# Swapping residues in a nanobody against a DUF3168 protein

Target, a DUF3168 domain-containing protein from Pseudomonadota: MSAERSFHAALLAGLRAGLGAQVNAIVQGPSATAAAPYVELGELLAGDWSTKDAAGRELRSLVLIRDGSDVPDRAQALGDAAEAALSSLGPALGDWRLVSLVLIRRRLVRERPGWLVLLEHRARLLAG

Starting nanobody (VHH): QVQLVESGGGLVQAGGSLRLSCAASGITLDDYINAWYRQDPGKQRALVARIITELLKKYDDSVKGRFTISRDNAKNTVHLQMNSLKPEDTAVYYCNALDPGGETEYWGQGTQVTVSS

Predicted complex (target, then binder):
Amino acid sequence: MSAERSFHAALLAGLRAGLGAQVNAIVQGPSATAAAPYVELGELLAGDWSTKDAAGRELRSLVLIRDGSDVPDRAQALGDAAEAALSSLGPALGDWRLVSLVLIRRRLVRERPGWLVLLEHRARLLAG
Amino acid sequence: QVQLVESGGGLVQAGGSLRLSCAASGITLDDYINAWYRQDPGKQRALVARIITELLKKYDDSVKGRFTISRDNAKNTVHLQMNSLKPEDTAVYYCNALDPGGETEYWGQGTQVTVSS
Repeated sequence: MSAERSFHAALLAGLRAGLGAQVNAIVQGPSATAAAPYVELGELLAGDWSTKDAAGRELRSLVLIRDGSDVPDRAQALGDAAEAALSSLGPALGDWRLVSLVLIRRRLVRERPGWLVLLEHRARLLAG
Repeated sequence: QVQLVESGGGLVQAGGSLRLSCAASGITLDDYINAWYRQDPGKQRALVARIITELLKKYDDSVKGRFTISRDNAKNTVHLQMNSLKPEDTAVYYCNALDPGGETEYWGQGTQVTVSS
């Protein structure tokens, strides 16, 4: 299984375990029918991060949390829960080892209606 | 004082390309949602492309696959690469920066794009 697929599966499983009881849905890509609050997994960008001795991948991931409340408090709390869930990933992801998972950006964005919490991470994985 | 200055517009033949640039002063564009809008005579401005992050971009259906929005944080600029231009792309294009909280919005003065058949 590729690093991308292994990481994506771990990300989805971690979010479901950490936030599944608090949200109406966890979806992959945009959804016209999901009711807030929900989590959306964005695109996963991959690049080479190989060392001399091992195949490696660098991944950029996006987790979107949408809440319909007029105030941002629940979206922010769900953002906190999502960060906590992601901090528990790994280190073994099938044939890959998660070497690091770093928060690149967290942003609160006003949507009408509601709020979006955006989490962008950089993951680095090595085979073996 | 905040200023957004567009450049790169002009006259081009159908099938050609243009790269619009928007230089910002007084704000850091990376702290904002950046967008390009177009305006046809007598109409309201319409969204062409928006960048929230490099991983989250939105395009009008009419320009998908032809236009690409990007941001250069080192130069504090946002760009619109316009490929495979059509006469219907003719409009004034505006750079826009919107505060993520939705309270403050800035506009450039616009740059004319004219695509001849």

The site lies mostly on target strands, where hydrophobic L45, L62, L64, V109 and L118 sit among charged R60, R105, R107, R110 and E120. Numbering is sequential along each chain, without an antibody scheme.

Every structure and every verdict on binding here is computed, not measured. Each mutant is built from and compared with the best design so far, called the reference. Residues belong to the nanobody unless assigned to the target.

## 1. L55Y/G102D

Q: How does the starting design respond to L55Y in CDR2 with G102D in CDR3?

A: The mutant ranks far lower. In the reference, L55 rests against target L45, R60, L62 and E120, while G102 only grazes target R110 and R112. The mutant cannot be placed reliably on the target. Tyrosine may fit the leucine's niche poorly, but either swap could be responsible.

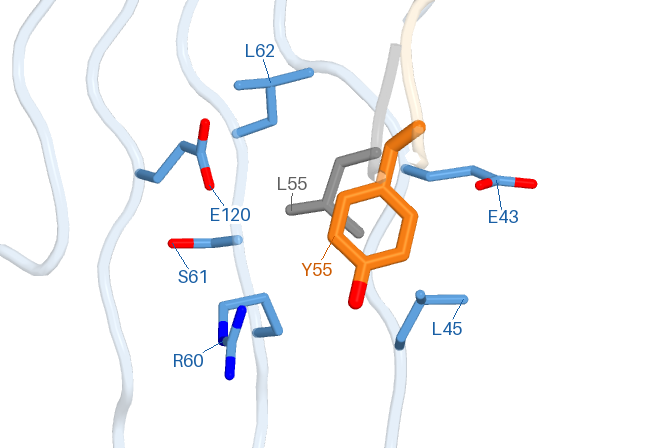
L55Y is shown near target L45, R60, L62 and E120, with the old side chain gray, the new one orange and target residues blue. These views use one predicted model apiece and draw its polar contacts as dashes; a bond that most other predictions lack is treated as absent in the text.

## 2. L55R

Q: What does L55R do on its own?

A: Predicted binding is sharply reduced, and no dependable pose emerges. Arginine could in principle pair with target E120, but it also brings charge toward target L45, L62 and R60. This spot probably prefers a compact hydrophobic side chain.

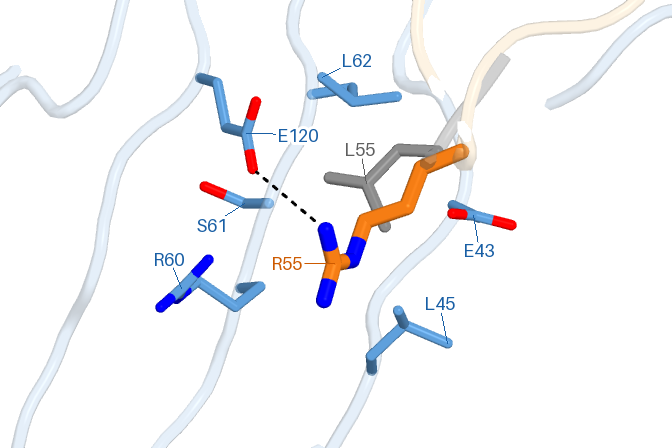
L55R appears with target L45, R60, L62 and E120.

## 3. G101L

Q: How does G101L in CDR3 fare?

A: It ranks higher and becomes the reference. Glycine makes only glancing contact with target R110, whereas leucine settles against target L108. The added hydrophobic contact is a likely reason for the gain.

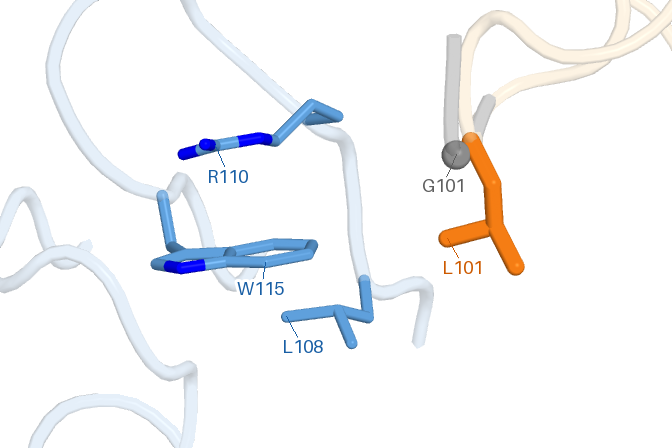
G101L is drawn beside target L108, R110 and W115.

## 4. D30G/I33P

Q: What follows from D30G/I33P in CDR1?

A: The modelled interaction gets much weaker, with no trustworthy pose. Beforehand, D30 forms a salt bridge with target R105 and a backbone hydrogen bond to target R107, and I33 brushes target V109. Glycine removes the charge and proline may distort the backbone, so both are plausible causes.

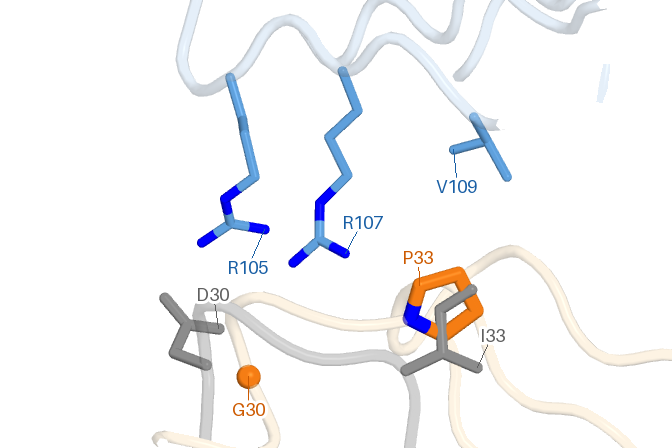
D30G/I33P is shown with target R105, R107 and V109.

## 5. T53S/P100D

Q: Where does T53S in CDR2 with P100D in CDR3 rank?

A: Far higher, and both swaps are carried forward. T53 leans on target L118, while the smaller serine just skims target E120. Like P100, D100 contacts target V109 and shares a backbone-to-backbone hydrogen bond with target R110, but it replaces simple packing on target R107 with a salt bridge.

Elsewhere, D31 gains a salt bridge to target R105, and R71 no longer lies close to that like charge, although L101 loses its packing on target L108. Better charge matching is a reasonable explanation, but neither swap is tested alone.

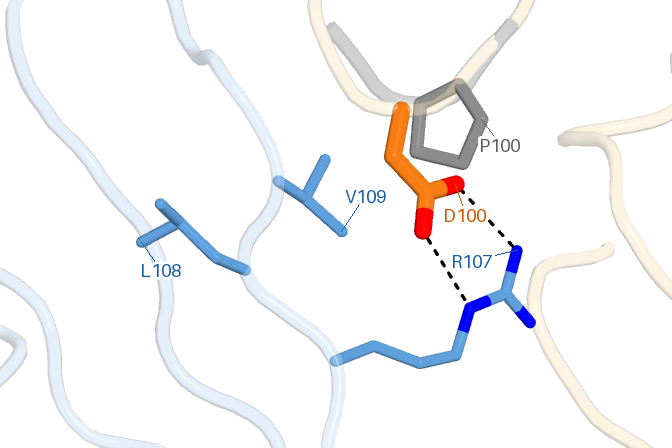
P100D appears beside target R107, L108 and V109.

## 6. L56V

Q: What is the effect of L56V in CDR2?

A: The swap is predicted to weaken binding. Leucine spans target L62 and L64, but valine holds only L64, and neighboring L55 loses its packing on target R60 and S61. Valine seems too short to cover this hydrophobic patch.

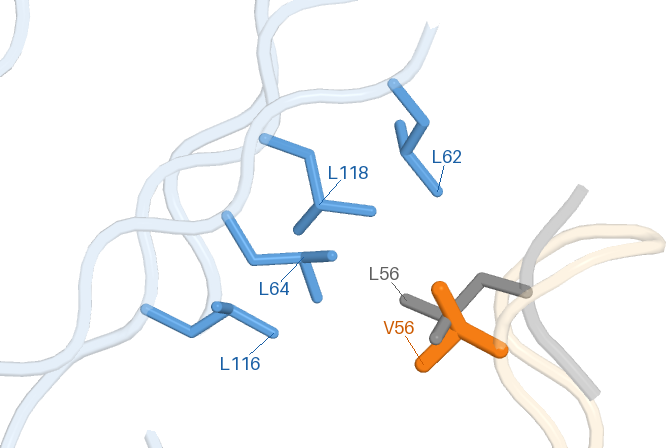
L56V is drawn with target L62, L64, L116 and L118.

## 7. L55G/L56N

Q: How does CDR2 take L55G/L56N?

A: The mutant ranks much worse and has no reliable pose. The reference leucines cover a surface that includes target L45, L62 and L64. Glycine has no side chain and asparagine is polar, so much of that hydrophobic burial is presumably lost.

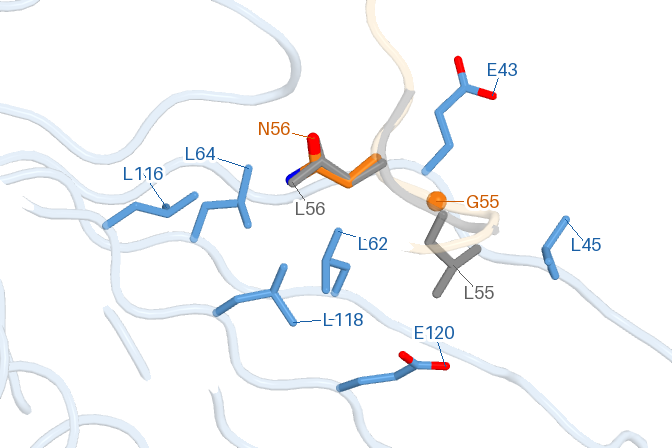
L55G/L56N is laid onto the reference pose, near target L45, L62, L64 and L118.

## 8. D31P/S53G

Q: What happens with D31P in CDR1 and S53G in CDR2?

A: Predicted binding is reduced. Position 31 trades its salt bridge with target R105 for a backbone hydrogen bond to target R107. Position 53 stays marginal, shifting from target E120 toward those arginines.

Although I52 and L56 pick up target L118, D30 and I52 lose backbone hydrogen bonds, and R71 moves from near target R107 to near target R105. Poorer charge pairing may contribute, though the swaps cannot be separated.

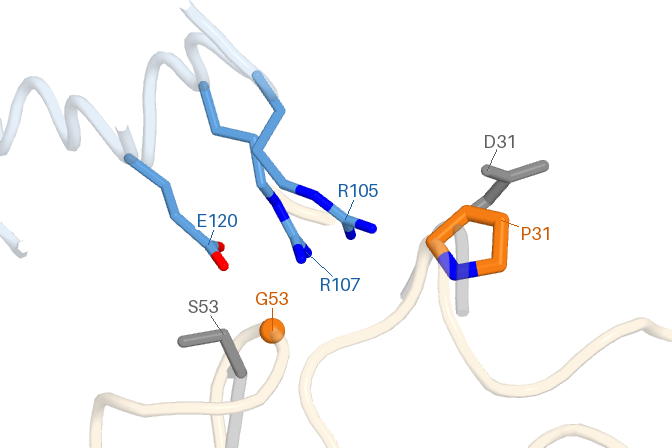
D31P/S53G appears with target R105, R107 and E120.

## 9. I33E

Q: How does I33E in CDR1 compare with the reference?

A: It ranks lower. Both side chains merely graze target R107 and V109, and glutamate forms no salt bridge. The contacts do not explain the drop.

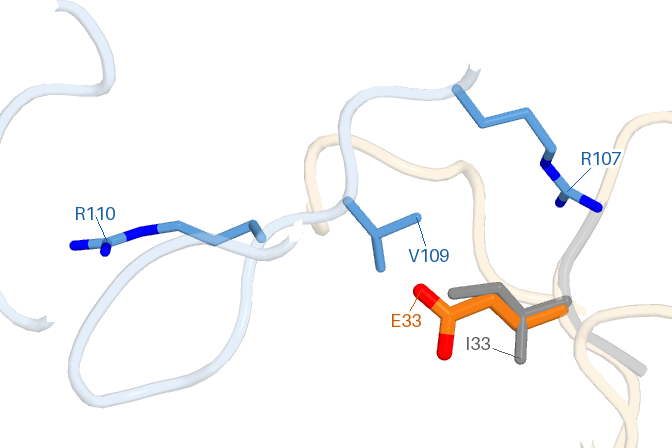
I33E is shown near target R107, V109 and R110.

## 10. S53K

Q: What does S53K in CDR2 bring?

A: The modelled interaction gets far weaker. Serine hardly reaches target E120, whereas lysine forms a salt bridge with it and lies against target L62. I33 also gains packing on target V109. However, L55 gives up target R60 and S61 while picking up target E43. The long lysine may unsettle L55's fit at a cost that the new salt bridge cannot repay.

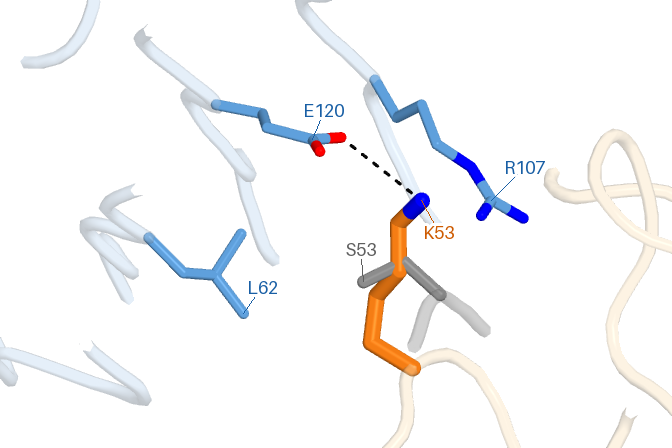
S53K is drawn among target L62, R107 and E120.

## 11. L56Y/L98K

Q: What results from L56Y in CDR2 with L98K in CDR3?

A: Predicted binding is improved, making this mutant the reference. Tyrosine keeps leucine's contacts with target L62 and L64, extends to target L116 and L118, and hydrogen bonds to target R66. I33 gains packing on target V109, as does I52 on target R107 and L118.

Position 98 makes no lasting target contact before or after. The broad ring and hydroxyl of Y56 are therefore the likelier explanation, though no mutant isolates that swap.

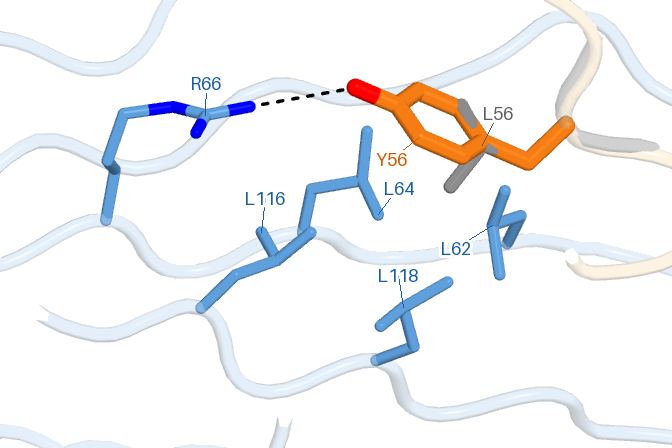
L56Y appears with target L62, L64, R66, L116 and L118.

## 12. I33L/D100F

Q: Where does I33L in CDR1 with D100F in CDR3 land?

A: It ranks far worse. Position 33 loosens its contact with target V109. F100 still meets target V109 and keeps the backbone bond to target R110, but only packs against target R107, where aspartate forms a salt bridge. CDR1 also loses the D31 salt bridge and the backbone hydrogen bonds of D30 and Y32. This fits a preference for an acid at 100, although I33L may share the blame.

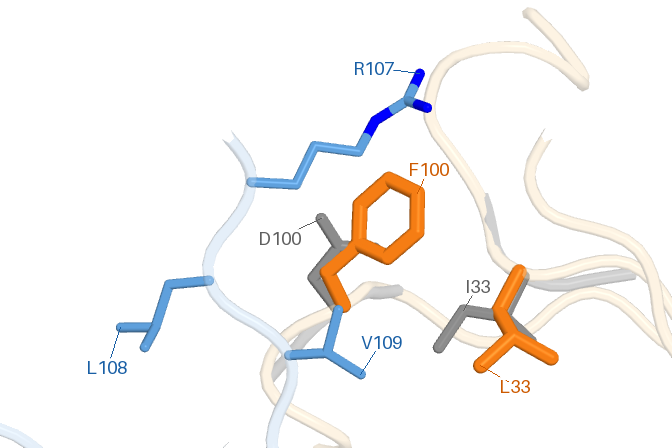
I33L/D100F is shown beside target R107, L108 and V109.

## 13. Y32L

Q: What is the outcome of Y32L in CDR1?

A: Predicted binding is essentially unchanged, and the reference keeps Y32. Either residue makes a backbone hydrogen bond to target R107, which suggests that the main chain matters more here than the ring.

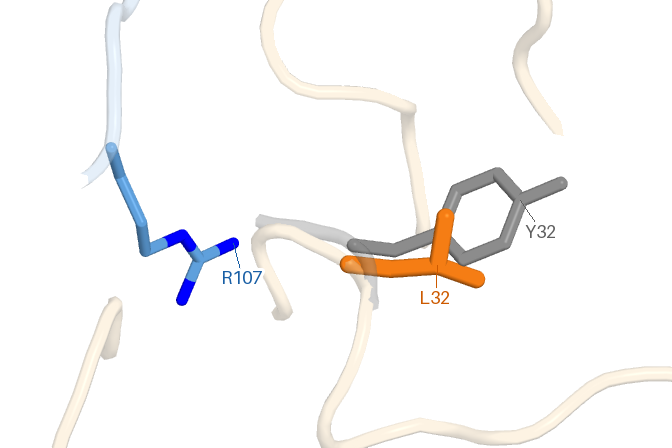
Y32L is drawn next to target R107.

## 14. Y56P

Q: How does the design respond to Y56P in CDR2?

A: The swap is predicted to weaken binding greatly. Tyrosine covers the target's leucine patch and bonds to target R66, while proline makes no persistent contact. I52 also loses its hold on target R107, and L55 its packing on target L45. Proline probably both removes contact surface and bends the loop.

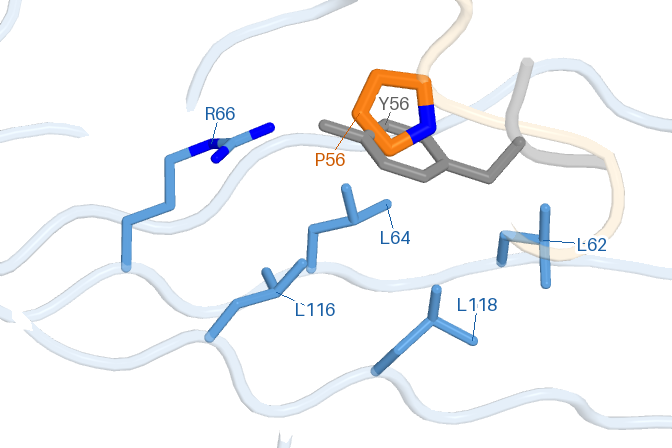
Y56P appears with target L62, L64, R66, L116 and L118.

## 15. I52D/L101R

Q: What comes of I52D in CDR2 with L101R in CDR3?

A: The mutant ranks much lower, and its placement is uncertain. In the reference, I52 nestles against target R107 and L118, with a backbone hydrogen bond to the former. L101 only brushes target L108, R110, R112 and W115. Aspartate may bury a charge against leucine, and arginine may be repelled by the target's arginines. Either could account for the result.

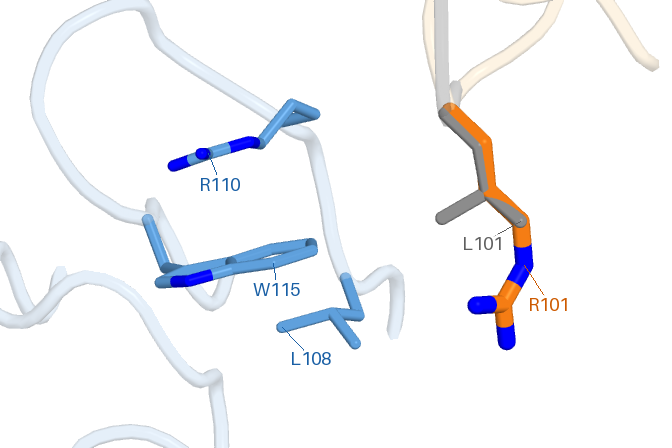
L101R is laid onto the reference pose, beside target L108, R110 and W115.

## The best design

Mutant 11 is the best overall. It carries T53S/L56Y/L98K/P100D/G101L, ranks far higher than the start and has a confidently predicted interface.

Its sequence: QVQLVESGGGLVQAGGSLRLSCAASGITLDDYINAWYRQDPGKQRALVARIISELYKKYDDSVKGRFTISRDNAKNTVHLQMNSLKPEDTAVYYCNAKDDLGETEYWGQGTQVTVSS

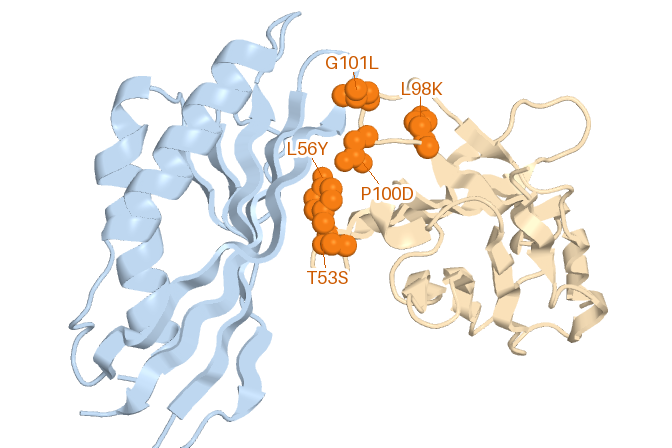
The whole complex shows the target in pale blue, the nanobody in pale orange and the side chains changed from the start as orange spheres.

## What this target wants

The predictions favor hydrophobic CDR2 side chains over the target's leucines: isoleucine at 52, leucine at 55, and at 56 a tyrosine broad enough to span the patch and reach target R66. They also favor acids facing the arginine-rich strand, with D30 and D31 at target R105 and D100 at target R107. Backbone hydrogen bonds along that strand, I33 against target V109 and a salt bridge from R50 to target E111 complete the modelled interface. Position 32 tolerates leucine, while 53 appears to suit a small residue such as serine.

The predictions disfavor arginine at 55, lysine at 53, glutamate at 33, and valine or proline at 56. Paired swaps that remove an interface aspartate or a hydrophobic CDR2 contact also rank lower. A nearby opposite charge is not enough reason to add a charged residue, since the surrounding packing apparently has to survive too.